Designing a minibinder against a putative tellurite resistance protein

The target was a putative tellurite resistance protein from Caudoviricetes, or possibly one domain of it.

Target sequence: MFNLFKKKARNAAAEVKKFERKDLMEATVGIAVLIMWADGNAEDSERDKIAKVLANNPALAAFGPEVQSTFNRFDSLCKESGFMLAKVSIMREIQDVKGDPREMEDVLVTGLTVALADGELEEPEEKILRQVATAFGLRIDDYL

Starting binder sequence: DSAEEKRAAAERAYEILREMIRLLRARRKNGGSPSRRPSRKPIREFLKAFAQLMIAFADDPDQ

Structure prediction before any mutation:
Amino acid sequence: MFNLFKKKARNAAAEVKKFERKDLMEATVGIAVLIMWADGNAEDSERDKIAKVLANNPALAAFGPEVQSTFNRFDSLCKESGFMLAKVSIMREIQDVKGDPREMEDVLVTGLTVALADGELEEPEEKILRQVATAFGLRIDDYL
Amino acid sequence: DSAEEKRAAAERAYEILREMIRLLRARRKNGGSPSRRPSRKPIREFLKAFAQLMIAFADDPDQ
């Protein structure tokens, strides 16, 4: 995300860059929702806290209300379709950033941040982080 | 003022976190033997602190 400052100097590409970064925003929100639902439930207090963490994340600041609407869409998918089916769909969204090392790292860092927010990394959360890291060709143990 | 200062601090913290990760990964790739592992405790503790900062923004913007 912070290498984005160098690219921001290319004024003509600002709108195109925003379009290209939508995949990053969706992947980042997606991993956070998967972590939130990792044990099969998402309480309203946890939902509210994670949504606020995402809204205040500097890496997502350029997207404004799209962060919240994407969060609500993925959260509703988990509620309505069940976590296992929603996970398949959301994992596809996460994998859209595959091949961009900086974006893949931003997604993983966000997931780690959400998972460690309560201090302890629980087994269901670690499993999701490991699945995403494996999909990216990375080792989660390099971050734990 | 206070909200702006918090946002600037969050941006710096995120930059530092990414640089720490990049440096630790570069050391493992270039200078570490498989039997020597760099400590990941600073990354983990910094991630926890970063998460608490983001939560504090959400819990305390009214105060």

None of these binders was made or assayed, and all structures and effects on binding are predictions.

1. The starting binder served as the template, the best design so far. The first candidate carried Glu11→Asp/Arg40→Glu/Arg44→Tyr, in the first helix, the connecting loop and the second helix respectively. The template had no reliable docking position, so no contacts could be assigned to the old residues. With this variant, interaction with the target was predicted to be disfavoured. Its placement was also uncertain, and no single change could be blamed.

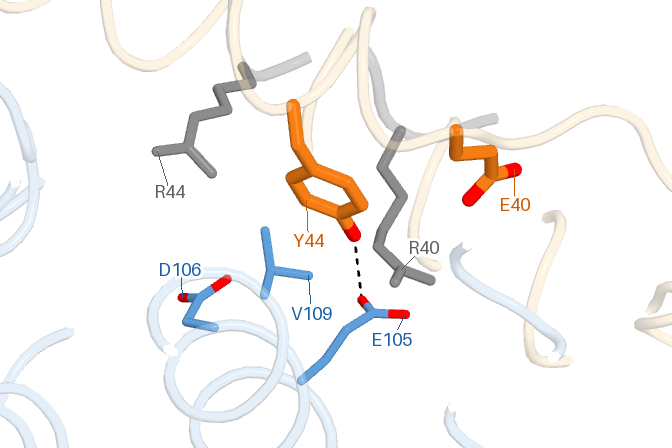
Arg44→Tyr and Arg40→Glu with target Glu105, Asp106 and Val109, the old binder overlaid on the new pose; in the close-ups, old side chains are gray, new ones orange and target residues blue. Only one of the repeated predictions is pictured each time, with dashes for its possible hydrogen bonds; some don't hold up in repeat predictions, and the text doesn't count them.

2. Met54→Gln replaced a hydrophobic side chain in the second helix, as yet without known partners, with a polar one of similar length. With this change, the modelled hold of the binder on the target loosened. No dependable complex emerged to show why, and the template was kept.

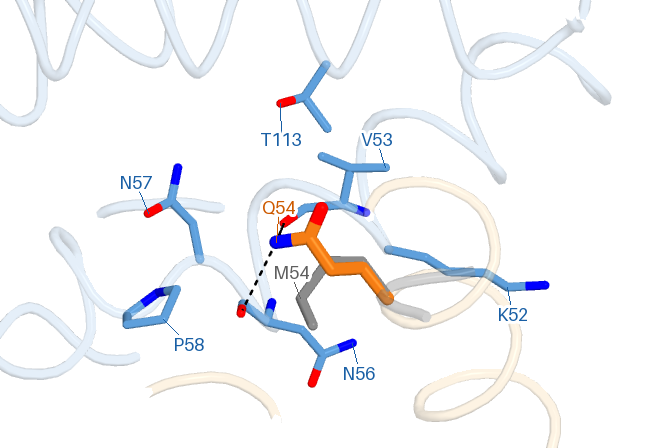
Met54→Gln with target Lys52, Val53, Asn56, Asn57, Pro58 and Thr113.

3. Arg25→Lys exchanged one positive residue for another in the first helix, where contacts were still undefined. Introducing it left the predicted affinity about the same. The candidate could not be placed with confidence either, so the tie said little about the position, and the change was not adopted.

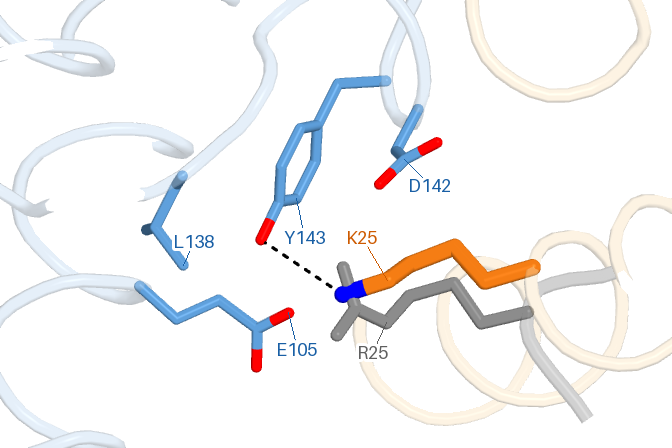
Arg25→Lys with target Glu105, Leu138, Asp142 and Tyr143.

4. Arg40→Gln/Leu47→Ser/Gln52→Trp removed a charge from the loop and altered two side chains of the second helix. None of the old residues had an established partner. The combination rendered the binder less potent in the prediction. The binding mode remained unresolved, the three effects could not be separated, and the candidate was dropped.

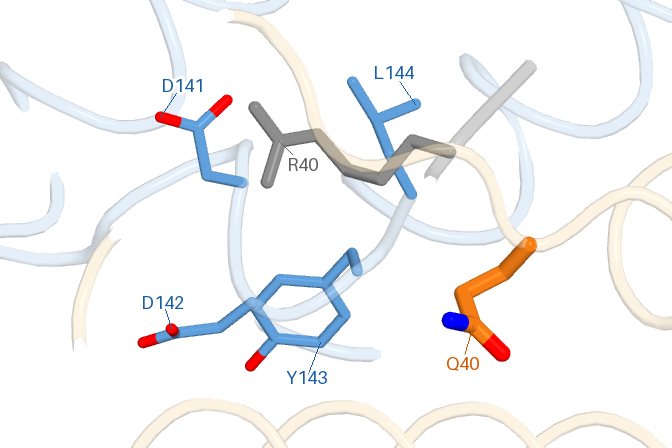
Arg40→Gln with target Asp141, Asp142, Tyr143 and Leu144.

5. Glu11→Gln neutralized a first-helix residue whose contacts were likewise unknown. The mutation left the computed affinity essentially intact. The position of the binder on the target was still in doubt, and the template stood.

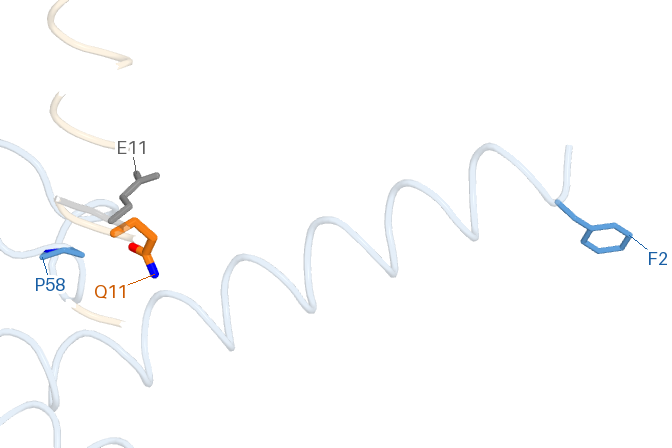
Glu11→Gln with target Phe2 and Pro58.

6. Leu47→Tyr put an aromatic ring and a hydroxyl group in the second helix, in place of a leucine with no assignable contacts. When it was applied, predicted binding went up, and the binder took a well-defined position. Tyr47 packed against target Leu112, Thr113 and Leu116 and formed a hydrogen bond to the backbone of target Tyr143. It probably acted as an anchor, with the ring covering a largely nonpolar patch and the hydroxyl fixing its orientation. This candidate became the template.

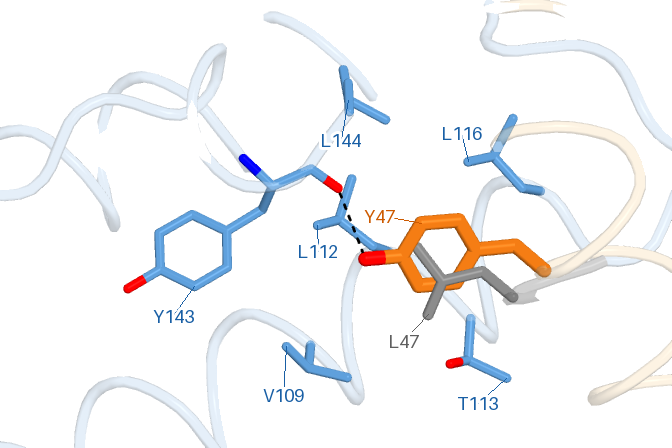
Leu47→Tyr with target Val109, Leu112, Thr113, Leu116, Tyr143 and Leu144.

7. Met54→Gln was made in the new template, where the methionine rested against target Val53. Under this variant, the modelled interaction was disfavoured. The binder lost its defined position, and the change was rejected. A valine side chain offers an amide no hydrogen bonds, so glutamine was probably a poor substitute for a nonpolar neighbour.

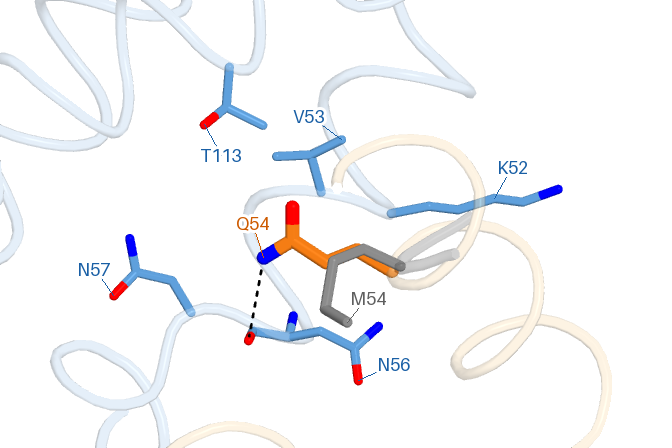
Met54→Gln with target Lys52, Val53, Asn56, Asn57 and Thr113.

8. Ala58→Leu enlarged a residue near the end of the second helix that touched target Lys52. With this change, the predicted hold on the target loosened. Leucine still touched Lys52, but binder Asp59 no longer did. Elsewhere, binder Glu11 reached target Pro58, and binder Arg28 moved away from the like charge of target Arg139. The larger side chain may have shifted the binder without finding any new partner of its own. Alanine was retained.

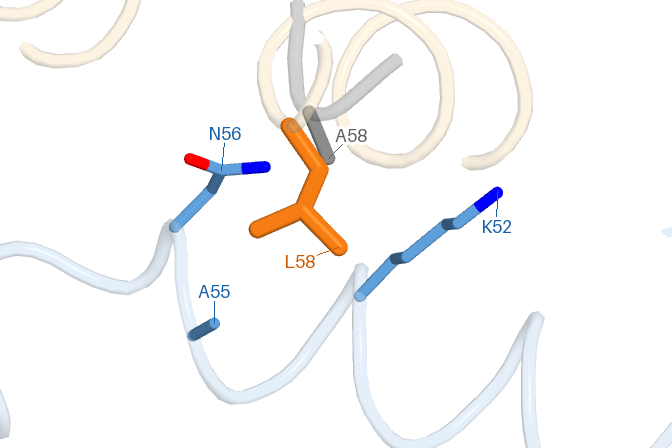
Ala58→Leu with target Lys52, Ala55 and Asn56.

9. Asp1→Ser removed a negative charge from the binder's N-terminal residue, which had no lasting contact with the target. Introducing it raised the computed affinity. Serine made no steady contact either, and a salt bridge between binder Arg40 and target Asp141 disappeared, so the contacts did not explain the gain. The candidate became the template.

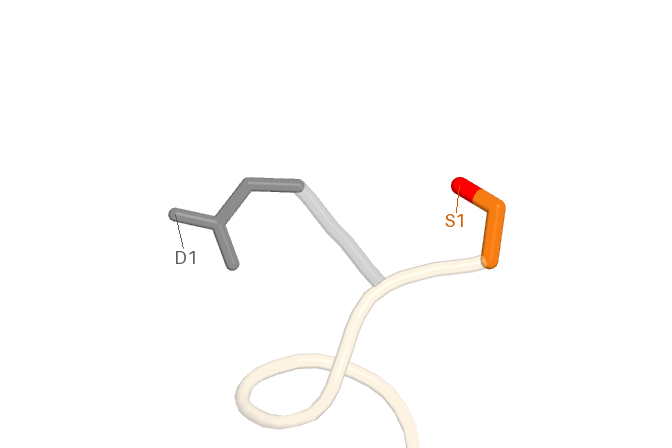
Asp1→Ser, with the old binder overlaid on the new pose and no target residue near enough to be drawn.

10. Tyr14→Ile/Arg40→Tyr/Phe50→Glu altered three contacting residues. In the first helix, Tyr14 lay against target Pro58 and Val109 and hydrogen-bonded to target Asp106. Arg40 touched target Leu144 from the loop, and Phe50, in the second helix, covered target Pro58 and Thr113. The changes rendered the binder far less potent in the model, and left it without a credible docking position. Removing both rings from around Pro58 and putting a charge there was a plausible cause, although no change was examined alone. The set was discarded.

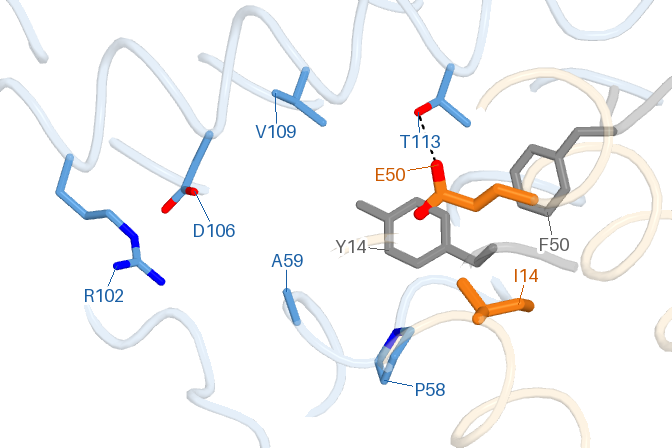
Tyr14→Ile and Phe50→Glu with target Pro58, Ala59, Arg102, Asp106, Val109 and Thr113.

11. Met54→Gln was introduced into the Ser1 template. Here the methionine packed against target Val53 and Asn56, and its backbone hydrogen-bonded to Asn56. The mutation severely compromised predicted affinity. Glutamine kept all of these contacts, and salt bridges even appeared from binder Arg18 to target Asp106 and from binder Arg40 to target Asp141. The likely cost lay in partly burying a polar amide, which had to give up water in order to lie against Val53. The template was kept.

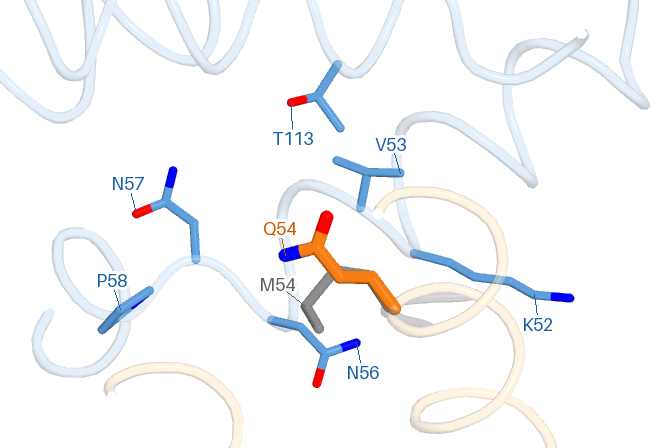
Met54→Gln with target Lys52, Val53, Asn56, Asn57, Pro58 and Thr113.

12. Arg40→Leu/Tyr47→Phe/Gln63→Glu came next. Arg40 touched target Leu144, Tyr47 lay on target Leu112, Thr113 and Leu116 while bonding to the Tyr143 backbone, and the C-terminal Gln63 had no regular partner. When these changes were applied, computed binding went down steeply. The candidate had no trustworthy placement and was set aside. Loss of the tyrosine hydroxyl was a natural suspect, but this candidate could not separate it from the other two changes.

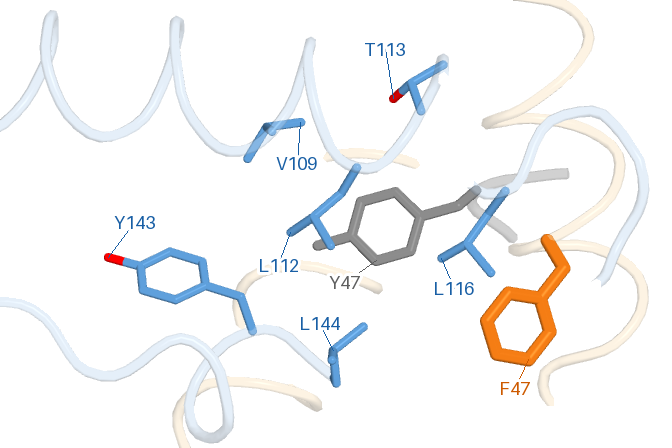
Tyr47→Phe with target Val109, Leu112, Thr113, Leu116, Tyr143 and Leu144, the variant overlaid on the earlier design's pose.

13. Leu17→Tyr placed a ring in the first helix where leucine had packed against target Val109. Under this variant, interaction was predicted to be strongly disfavoured. The model no longer settled on a binding mode. The space beside Val109 was probably too tight for tyrosine, and leucine stayed in the template.

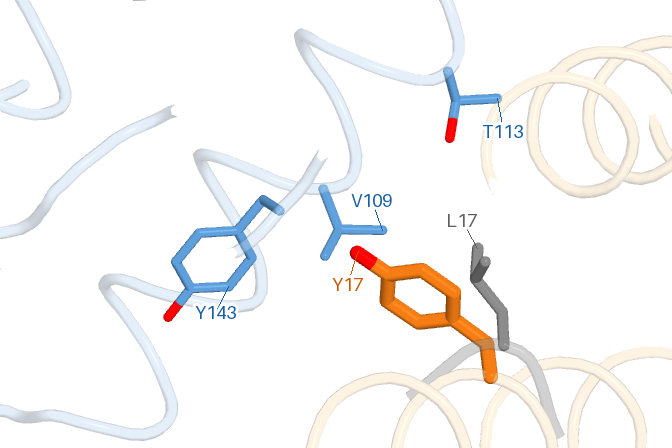
Leu17→Tyr with target Val109, Thr113 and Tyr143.

14. Arg18→Tyr replaced a first-helix residue with mixed surroundings: it formed a salt bridge with target Glu105 but also pressed against the positive target Arg102. With this change, the modelled hold on the target was about the same. Tyrosine packed on target Glu105 and Val109 and hydrogen-bonded to target Asp106, while binder Arg40 regained its salt bridge to target Asp141. The new contacts and the relief of repulsion apparently offset the lost charge pair. The change was not carried forward.

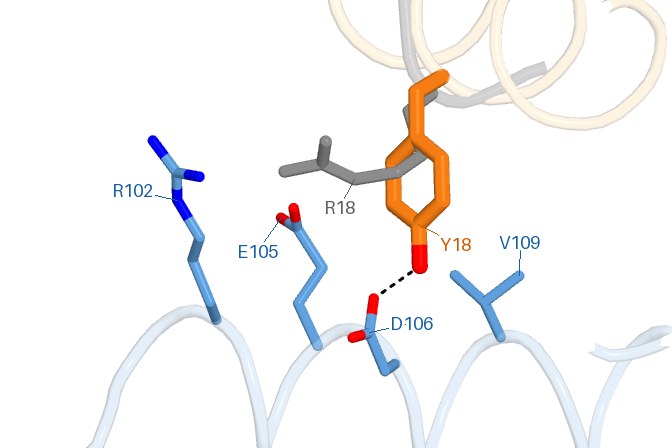
Arg18→Tyr with target Arg102, Glu105, Asp106 and Val109.

15. Leu17→Val/Leu24→Asn/Met54→Leu involved both helices. Leu17 touched target Val109, Leu24 had no consistent partner, and Met54 packed on target Val53 and Asn56 with a backbone hydrogen bond to the latter. Introducing the three changes raised the predicted affinity. Val17 only grazed Val109, whereas Asn24 packed against target Asp142 and hydrogen-bonded to its backbone. Leu54 preserved the methionine's contacts and nonpolar character. In addition, binder Ala10 met target Pro58, binder Arg25 formed a salt bridge with Asp142, and binder Arg28 packed on target Arg139. A smaller residue at 17 and a polar one at 24 may have let the first helix sit closer, but the gain could be credited only to the set. All three entered the template.

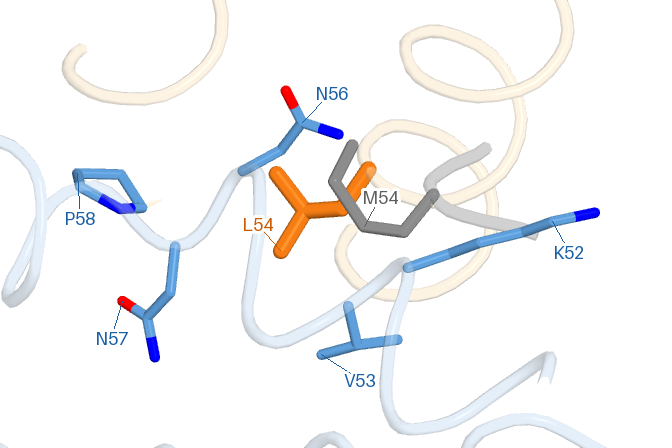
Met54→Leu with target Lys52, Val53, Asn56, Asn57 and Pro58.

16. Leu54→Gln replaced the leucine that now lay on target Val53 and Asn56 and bonded to Asn56 through its backbone. The change rendered the binder much less potent by prediction. Glutamine retained these contacts and added hydrogen bonds to the backbone of both target residues, and binder Phe57 reached Asn56. However, binder Ala10 parted from target Pro58, and binder Lys48 from target Gly119. The added bonds probably failed to repay the cost of taking the amide out of water, consistent with the earlier results for glutamine here. Leucine was retained.

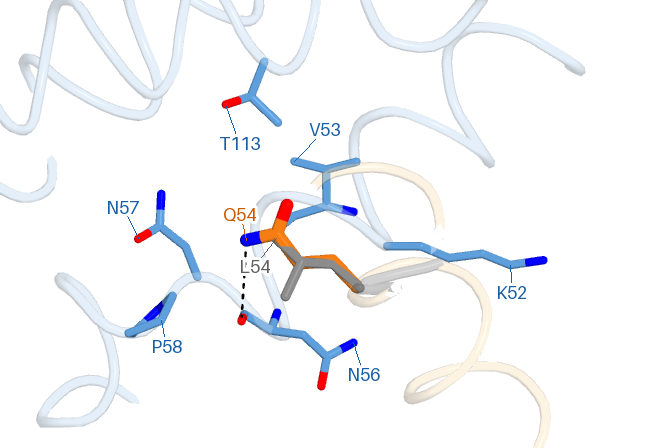
Leu54→Gln with target Lys52, Val53, Asn56, Asn57, Pro58 and Thr113.

17. Tyr47→Phe, made alone, removed only the hydroxyl from a residue that packed on target Leu112, Thr113, Leu116 and Tyr143 and hydrogen-bonded to the Tyr143 backbone. The mutation sharply compromised the computed affinity. Phenylalanine kept the first three partners but lost both interactions with Tyr143. The first helix also rearranged its contacts. Binder Ala10 left target Pro58, Asn24 no longer packed on target Asp142, and Tyr14 lost its bond to target Asp106. In exchange, Tyr14 touched target Asn57, Val17 packed on target Val109, and Arg18 paired with Asp106. The hydroxyl thus appeared to hold the wider interface in register, which may also account for candidate 12. Tyrosine was kept.

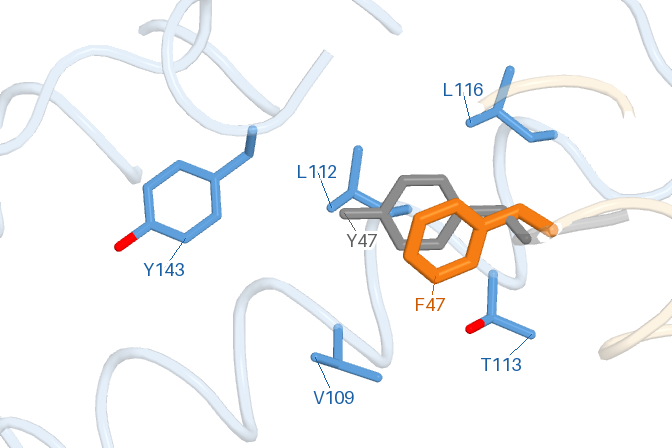
Tyr47→Phe with target Val109, Leu112, Thr113, Leu116 and Tyr143.

The best design overall was candidate 15, which differed from the start by Asp1→Ser/Leu17→Val/Leu24→Asn/Leu47→Tyr/Met54→Leu. It was predicted to bind far better than the starting binder, through a confidently modelled interface.

Final binder sequence: SSAEEKRAAAERAYEIVREMIRLNRARRKNGGSPSRRPSRKPIREFYKAFAQLLIAFADDPDQ

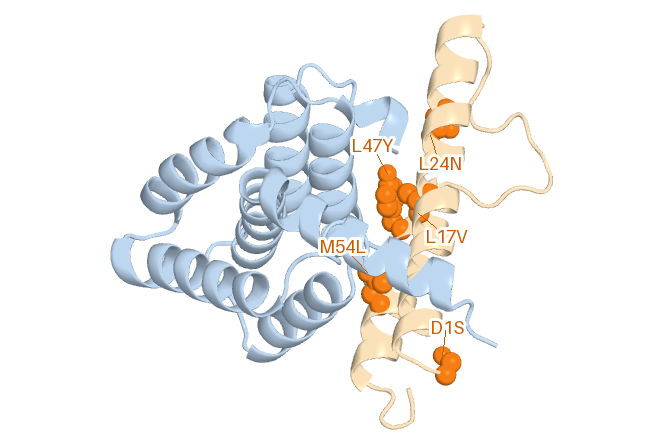
The final complex, with the target in pale blue, the binder in pale orange and the side chains that differ from the start as orange spheres.

Above all, the predictions favoured two features of the binder's second helix. Position 47 called for tyrosine, with its ring on target Leu112, Thr113 and Leu116 and its hydroxyl bonded to the Tyr143 backbone. Position 54 called for a nonpolar side chain, leucine or methionine, against target Val53 and Asn56. Between these sites, binder Tyr14 and Phe50 covered target Pro58, and their rings appeared worth keeping, although they were replaced only as part of a set.

Around this core, the models favoured a modest aliphatic residue at binder position 17, facing target Val109, and alanine at 58, beside target Lys52. The rim was polar: binder Asn24, Arg25 and Arg28 gathered around target Asp142, Arg18 and Arg25 paired with target Glu105, and Asp59 paired with target Lys52. Of these positions, 18 accepted tyrosine about as well as arginine. Serine was preferred to aspartate at position 1, for no evident structural reason. The changes to avoid, according to the predictions, were phenylalanine at 47, glutamine at 54 and added bulk at 17 or 58. Extra salt bridges and hydrogen bonds did not make up for a poorly suited side chain at 47 or 54.